The surface covered by the nanobody in this study lay on a PIN domain-containing protein from the TACK group. It took in the end of a helix, parts of nearby strands and several loops, with charged side chains interspersed among aromatic and aliphatic ones. All structures and binding outcomes described here were computational estimates, and none was measured.

Target sequence: MLEDRYIILDTSFLMALSEKKSISLDDLFRLYPKAKLVTTKSVISEIKGHLDGKRRSQARISLEIVERYNIGIFEDYDGSADEDVLKLSKELGKGAVVVTFDLELKERLLDLGIPVIYLRAGKKLVFEDPLRLSKED

Starting nanobody (VHH) sequence: DVQLQESGGGLVQAGGSLRLSCAASGSNVNDVPMGWWRQAPGKEREFVARITRGIGTELADSVKGRFTISIDSAENTLALQMNRLKPEDTAVYYCFALNGRRYWGQGTQVTVSS

The predicted pose of the binder on its target:
Amino acid sequence: MLEDRYIILDTSFLMALSEKKSISLDDLFRLYPKAKLVTTKSVISEIKGHLDGKRRSQARISLEIVERYNIGIFEDYDGSADEDVLKLSKELGKGAVVVTFDLELKERLLDLGIPVIYLRAGKKLVFEDPLRLSKED
Amino acid sequence: DVQLQESGGGLVQAGGSLRLSCAASGSNVNDVPMGWWRQAPGKEREFVARITRGIGTELADSVKGRFTISIDSAENTLALQMNRLKPEDTAVYYCFALNGRRYWGQGTQVTVSS
């Protein structure tokens, strides 16, 4: 049996789902069949901020995906979207993986020892665990 | 709504043991991530231990080998067994649950005398 995992979805991933047909939420379930897909209220607020702008269609589709897949929303995160994703990952511990296409957030997560799923070469989701090469601990 | 009530704190000599308990209501202790955090005077609240169904347990490095976290499903309680206590373990210990939002107990004081 594969372990349960919390996969934390950030704004960049959710917004990209409407644009990139090579990426789907099903790809996450192939990696972690019992994954619990979650995000924060601040990520949802950031996506909603695009509803009045040039990325309106992407934002609308992203919010529909969150509802359709029953993605859990952690409510009392009221900071910036990136800071709240980091905070939630630390509170969930080793069960947390963050999926993001934001290079700056990815590097911050890896520096903190938090595993990341990201897009390589615009085509494929790749898992990186910053601790898998370490034999210490 | 989840409600958490800690008990079991107190004064203990260094090297001694203490068992904290956290009674939960409004949630099944097996269904959500749960844990213990602590806050010493003048310091930020820090992680001590967590338990999550399907993932297992995690302990802060400072308490590994000395503390054990467990669940009593029949009583719907979370426990922290603290052995070989040190003065630096002195803190208010908070029960924590993550169920769509963060839930904290009121805290229980643990004081370890030298």

Residues were numbered sequentially along each chain, with no antibody numbering scheme. In the starting model, all three of the binder's complementarity-determining regions (CDRs) reached the target. P33 in CDR1 rested against target Y6 and L92. CDR2 covered the end of the target helix, the following G93 to G95 loop and the region around target D4. CDR3 ran along target F74 to Y77 and also reached the helix. Each trial was made on, and compared with, the best design up to that point, called the working design.

## Trial 1: G54S+L98K

Together, G54S in CDR2 and L98K in CDR3 were predicted to impair binding severely. Binder G54 had only grazed target E3 and D4, whereas L98 had nestled against the hydrophobic side chains of target F74 and L92. The variant could not be placed reliably on the target, so its contacts were unknown. Lysine may have brought a charge into a greasy site, and serine may have restricted a loop that relied on glycine's flexibility. Their effects could not be separated, and the starting sequence remained the working design.

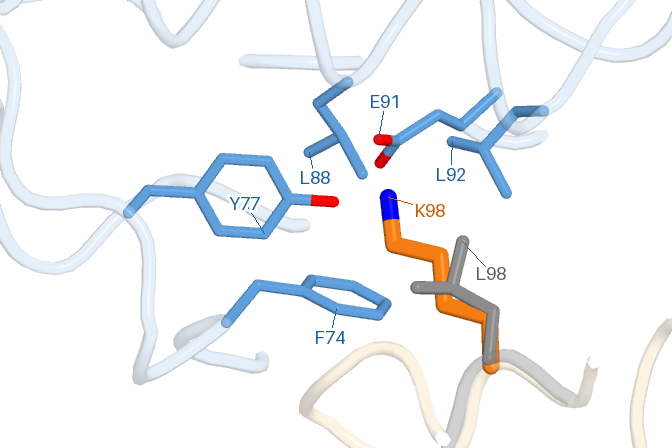
L98K laid onto the earlier design's pose, with the old side chain in gray, the new one in orange, and target F74, Y77, L88, E91 and L92 in blue. Each close-up shows one of several predicted models, with close polar atoms joined by dashes; a bond that most other predictions lack is treated as absent in the text.

## Trial 2: G54Q+E58F

The modelled interaction became far weaker with G54Q+E58F, both in CDR2. Binder E58 had lain against target K94 and hydrogen-bonded to its backbone, a bond that a phenylalanine side chain cannot make. Glutamine, meanwhile, added bulk at position 54, close to target E3 and D4. No dependable binding arrangement emerged, and this trial alone could not assign the loss to either replacement. Neither was kept.

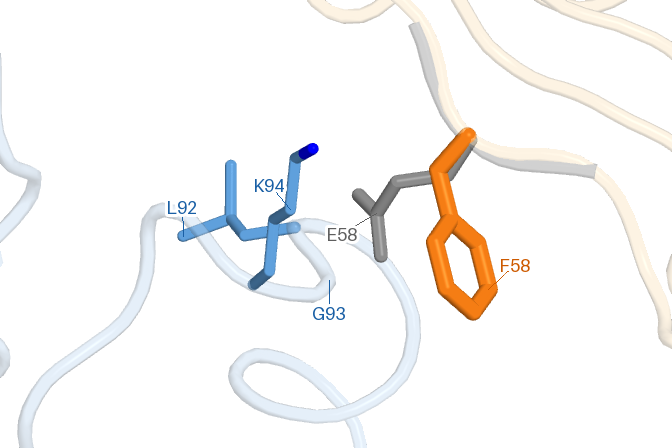
E58F laid onto the earlier design's pose, beside target L92, G93 and K94.

## Trial 3: R50Q+G54Y

Another CDR2 pair, R50Q+G54Y, was predicted to diminish binding greatly. Binder R50 had hydrogen-bonded to the backbone of target K90 and E91 while lying against L92 and G93. The end of a helix exposes carbonyl oxygens, which suit the long, positively charged side chain of arginine. Glutamine is shorter and neutral, so it may have served that site poorly, although the large tyrosine at 54 could also have been responsible. The model gave no trustworthy placement, and the pair was discarded.

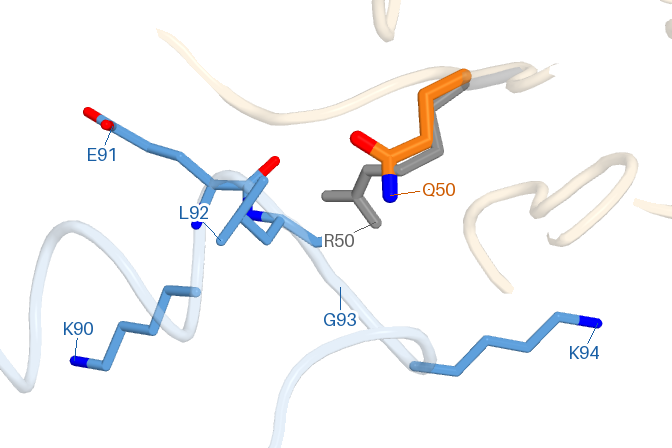
R50Q laid onto the earlier design's pose, with target K90 through K94.

## Trial 4: E58F

On its own, E58F was predicted to impair binding severely. The position of the binder was again uncertain, but this time only the glutamate that had engaged target K94 was changed. Losing its hydrogen bond, or its negative charge near a lysine, was a plausible cause. This replacement was enough to account for the outcome of trial 2, which therefore said little about G54Q. The working design kept E58.

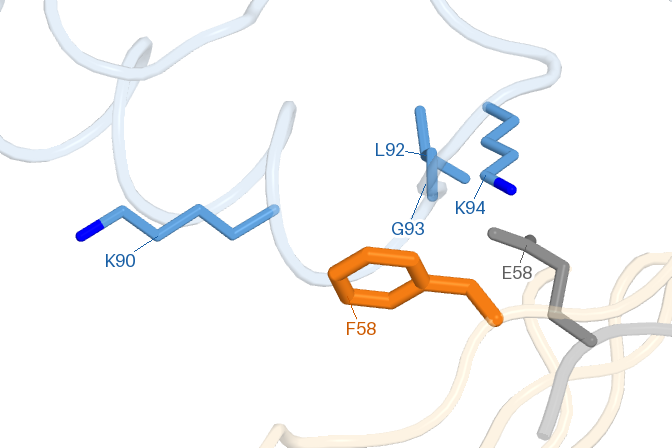
E58F with target K90, L92, G93 and K94.

## Trial 5: R102W

Replacing R102 in CDR3 with tryptophan made the modelled interaction much weaker. The arginine had formed salt bridges with target D76 and E91, exchanged hydrogen bonds with D76 and leaned against Y77, although it also sat near the positive charge of target K87. Tryptophan offers a broad ring but no charge to pair with the acids, which probably mattered more than any relief of repulsion. With no reliable model of the new contacts, that remained an inference. The replacement was dropped.

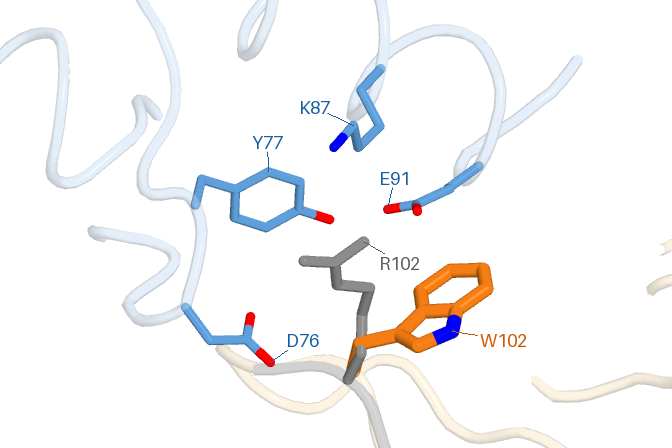
R102W laid onto the earlier design's pose, among target D76, Y77, K87 and E91.

## Trial 6: E58R

The charge reversal E58R was predicted to diminish binding sharply. It put a positive side chain where the binder's glutamate had met target K94, and no convincing complex resulted. Repulsion may have contributed, but neutral phenylalanine had also fared badly here. The simpler inference was that both lacked what glutamate supplied, a negatively charged hydrogen-bond acceptor. The starting sequence still stood as the working design.

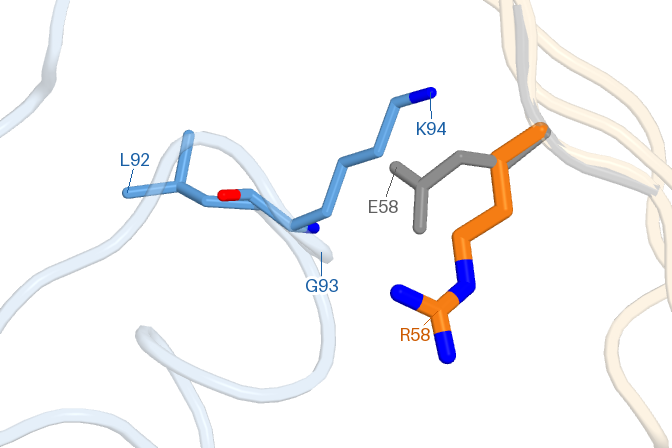
E58R laid onto the earlier design's pose, next to target L92, G93 and K94.

## Trial 7: G100N

G100N, in CDR3, was predicted to improve binding. Binder G100 had shared a main-chain hydrogen bond with target E75, and asparagine preserved it, while the neighbouring binder residue R101 gained a salt bridge with E75. The new side chain made no clear contact itself, so the benefit may have been indirect, perhaps through a loop better positioned along the target's acidic stretch. G100N entered the working design.

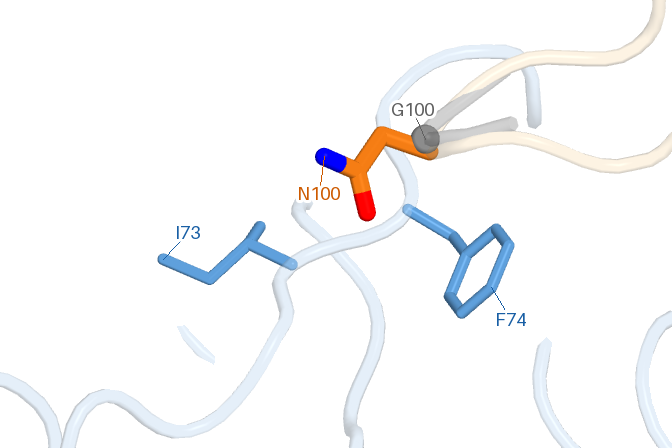
G100N beside target I73 and F74.

## Trial 8: T52I

With T52I in CDR2, the modelled interaction grew stronger. Binder T52 had only brushed target Y6, and isoleucine came lightly into contact with L92 and G95 as well. A larger nonpolar side chain plausibly suited the surroundings of a tyrosine ring and a leucine. However, these contacts were faint, and binder L98 lost a contact with target E91, so the explanation was incomplete. The replacement was carried forward.

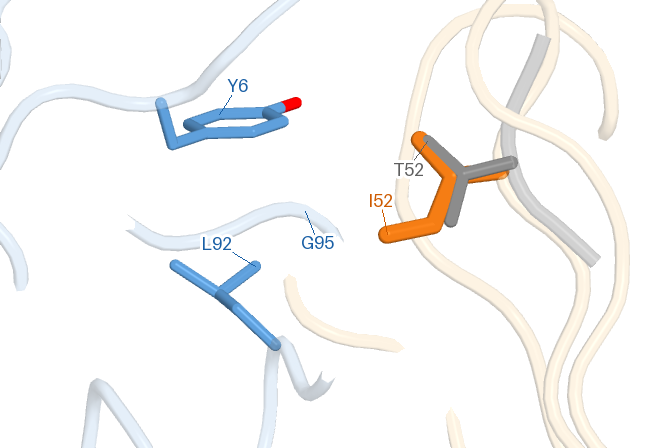
T52I with target Y6, L92 and G95.

## Trial 9: I55R+R101E

Combining I55R in CDR2 with R101E in CDR3 was predicted to impair binding greatly. Binder I55 had fitted against target D4, Y6, K94 and G95, but arginine retained only the contact with D4. At 101, glutamate lay against target E75 and D76, putting a negative charge close to that of E75 where arginine had offered a positive one. Elsewhere, binder W37 gained contact with target E91, and L98 lost contact with target L88. Poorer packing and charge repulsion were both reasonable explanations, but neither was tested alone. The working design stayed as it was.

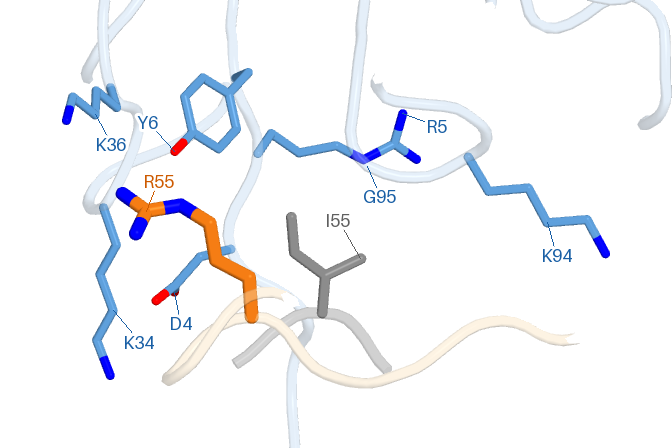
I55R with target D4, R5, Y6, K34, K36, K94 and G95.

## Trial 10: D31N

Predicted binding was essentially unchanged by D31N in CDR1. The binder's aspartate had skimmed target Y6 and K36, while asparagine skimmed M1 instead, and binder L98 lost contact with target L88. Removing the charge made little difference, which suggested that this side chain was peripheral to the interface. D31 was retained.

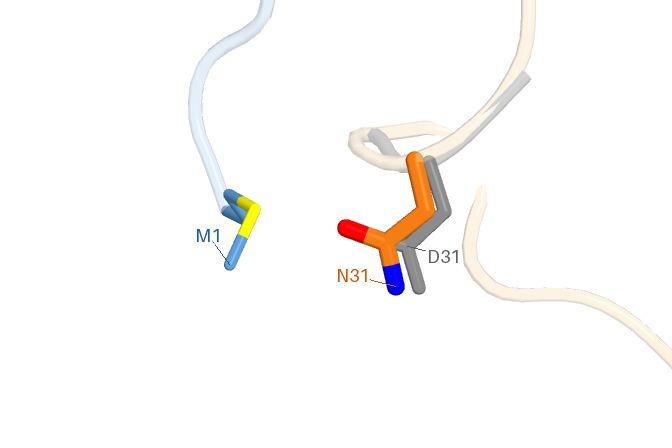
D31N near target M1.

## Trial 11: N100Y

A further replacement at CDR3 position 100, N100Y, was predicted to boost binding. Tyrosine kept asparagine's main-chain hydrogen bond with target E75 and also spread across target G72, I73 and F74. Binder R101 gained a salt bridge with target D76, while L98 lost contact with target L88. An aromatic ring can cover a stretch of strand that glycine or asparagine leaves exposed, and this added packing probably contributed to the gain. Y100 became part of the working design.

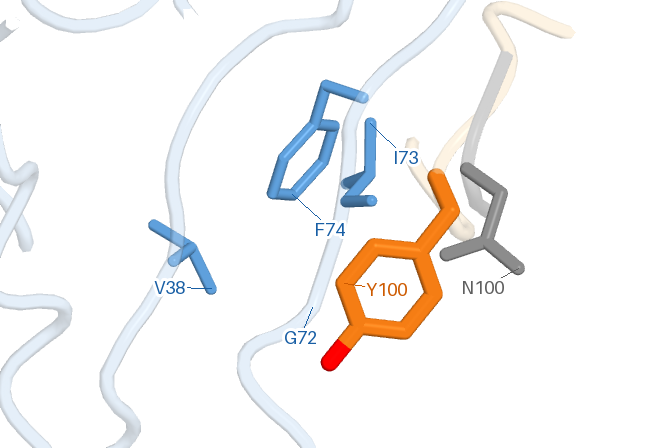
N100Y with target V38, G72, I73 and F74.

## Trial 12: R102W

When R102W was tried on the updated working design, the modelled interaction became weaker. This time its contacts could be examined. Tryptophan kept the hydrogen bond from its own backbone to target D76, lay against D76 and E91, and hydrogen-bonded to Y77. It gave up arginine's salt bridge with target E91 and the bond to the backbone of D76.

Other contacts shifted too. Binder P33 and R50 both lost touch with target L92, and R50 lost its bond to target K90 while settling against E91. The drop was smaller than in trial 5, but both results suggested that a ring could not make up for arginine's charge and hydrogen bonding. R102 stayed.

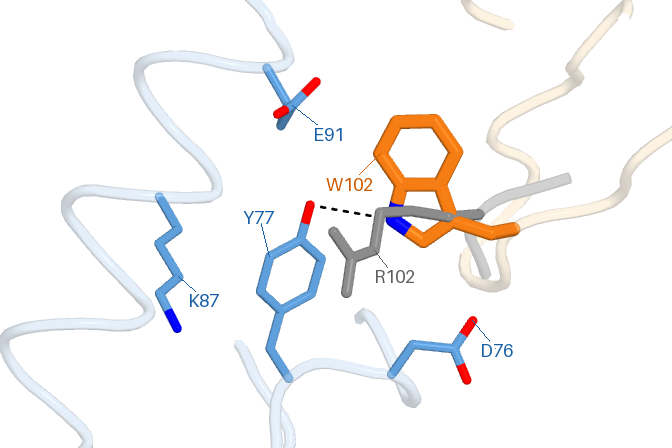
R102W among target D76, Y77, K87 and E91.

## Trial 13: V32H+I55V

V32H in CDR1 and I55V in CDR2 were jointly predicted to improve binding. Binder V32 had made no consistent contact, whereas histidine lightly touched target Y6. At 55, valine preserved isoleucine's contacts with target D4, K94 and G95 and added R5. The backbone of binder D31 also gained a hydrogen bond to target K36. A smaller branched side chain may have let CDR2 sit closer, or histidine may have adjusted CDR1. Neither replacement could be credited separately, and both were carried forward.

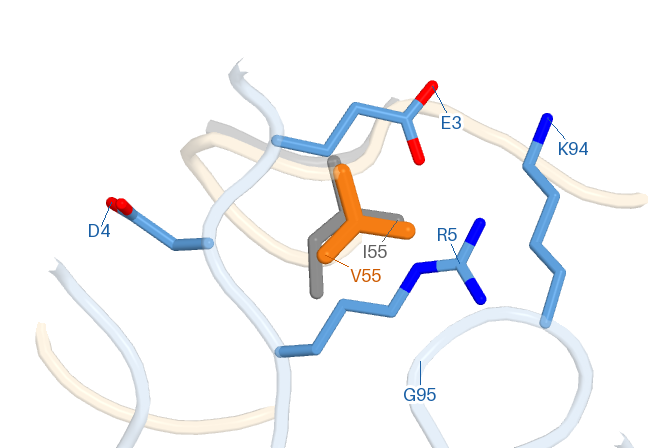
I55V with target E3, D4, R5, K94 and G95.

## Trial 14: E58M

For E58M in CDR2, the prediction was that binding would be greatly diminished. Methionine lost the glutamate's hydrogen bond and packing with target K94, and made only glancing contact with K90 and G93. Binder R50 lost its bond to target K90, and both R50 and L98 came away from target L92. New contacts from binder I52 to target L92, L98 to E91 and R102 to Y77 evidently did not compensate.

Aromatic, positive and flexible nonpolar side chains had now all fared poorly at 58. This supported the inference that glutamate's polar grip on the K94 loop helped hold the surrounding interface in place. The working design kept it.

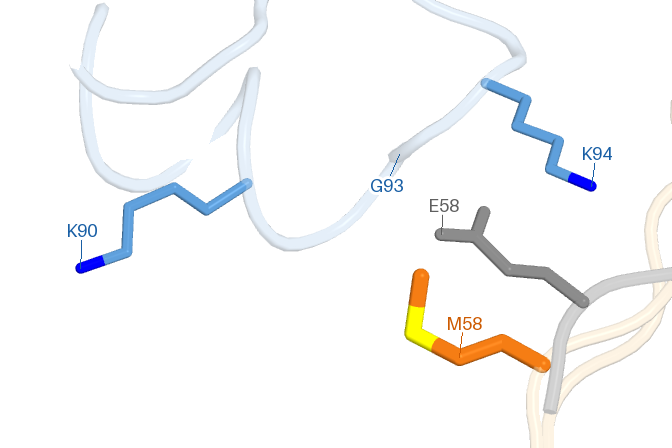
E58M near target K90, G93 and K94.

## Trial 15: I52V+G54Y

The CDR2 combination I52V+G54Y left the modelled interaction far weaker. Valine at 52 still grazed target Y6 and L92 but no longer reached G95. Binder G54 had by now formed a main-chain hydrogen bond with target D4, and tyrosine lay against D4 without making that bond. Glycine may have allowed a close backbone approach that larger residues hindered. Every variant that replaced it had fared badly, but each carried a second replacement, so its importance was not established. The pair was set aside.

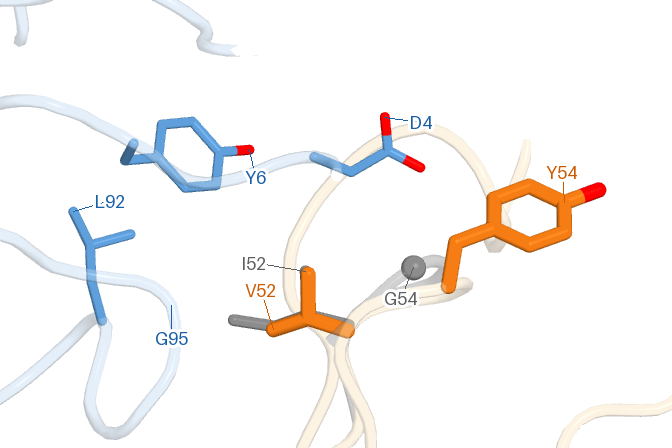
G54Y and I52V with target D4, Y6, L92 and G95.

## Trial 16: R50D

R50D, a charge reversal in CDR2, was predicted to impair binding severely. Binder R50 had hydrogen-bonded to the backbone of target K90 and E91 and rested against L92, whereas aspartate scarcely reached E91. Binder E58 also lost its hydrogen bond and packing with target K94. A short, negative side chain cannot donate hydrogen bonds to the carbonyls at a helix end, and the accompanying loss at E58 suggested that the two binder residues supported each other. The working design retained R50.

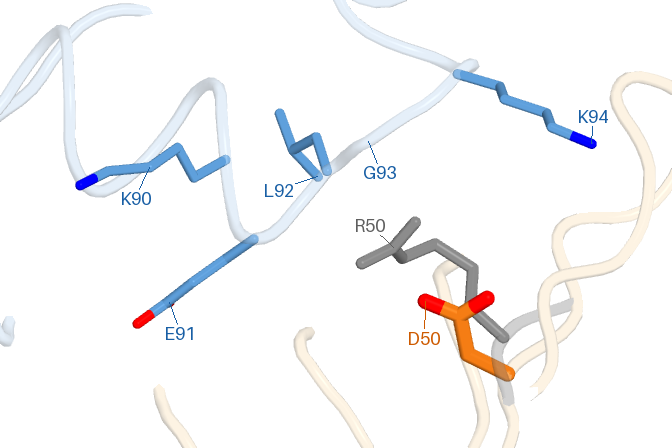
R50D with target K90 through K94.

## The final design

The best design overall was the one reached in trial 13, which differed from the start by V32H+T52I+I55V+G100Y. Its modelled interaction was far stronger than that of the starting nanobody, and its interface was predicted with confidence.

Final nanobody sequence: DVQLQESGGGLVQAGGSLRLSCAASGSNVNDHPMGWWRQAPGKEREFVARIIRGVGTELADSVKGRFTISIDSAENTLALQMNRLKPEDTAVYYCFALNYRRYWGQGTQVTVSS

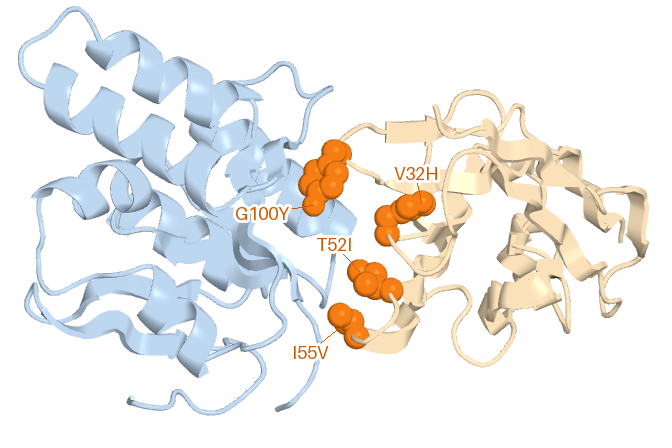
The whole final complex, with the target in pale blue, the binder in pale orange and the side chains that differ from the start as orange spheres.

## What the predictions favored

The predictions favored a binder with three polar anchors: R50 donating hydrogen bonds to the target backbone at K90 and E91, E58 engaging target K94, and R102 reaching target D76 and pairing with E91. Binder R101 complemented target E75 and D76, although its role was never isolated. Backbone hydrogen bonds from binder D31, G54, T57 and Y100 reached target K36, D4, K94 and E75, respectively.

Around these anchors, the favored side chains were nonpolar or aromatic. Binder P33 lay against target Y6 and L92, and L98 against target F74 and L92. Tyrosine at 100 covered the target strand from G72 to F74, and isoleucine was preferred to threonine at 52. Valine at 55 and histidine at 32 were favored as a pair, while aspartate and asparagine served about equally at 31.

The clearest things to avoid were an acid at binder position 50, tryptophan at 102, and phenylalanine, arginine or methionine at 58. Paired replacements gave less certain warnings against any side chain at 54, a positive charge at 55 or 98, and a negative charge at 101. Overall, the predictions favored keeping the charged anchors and adding packing beside them.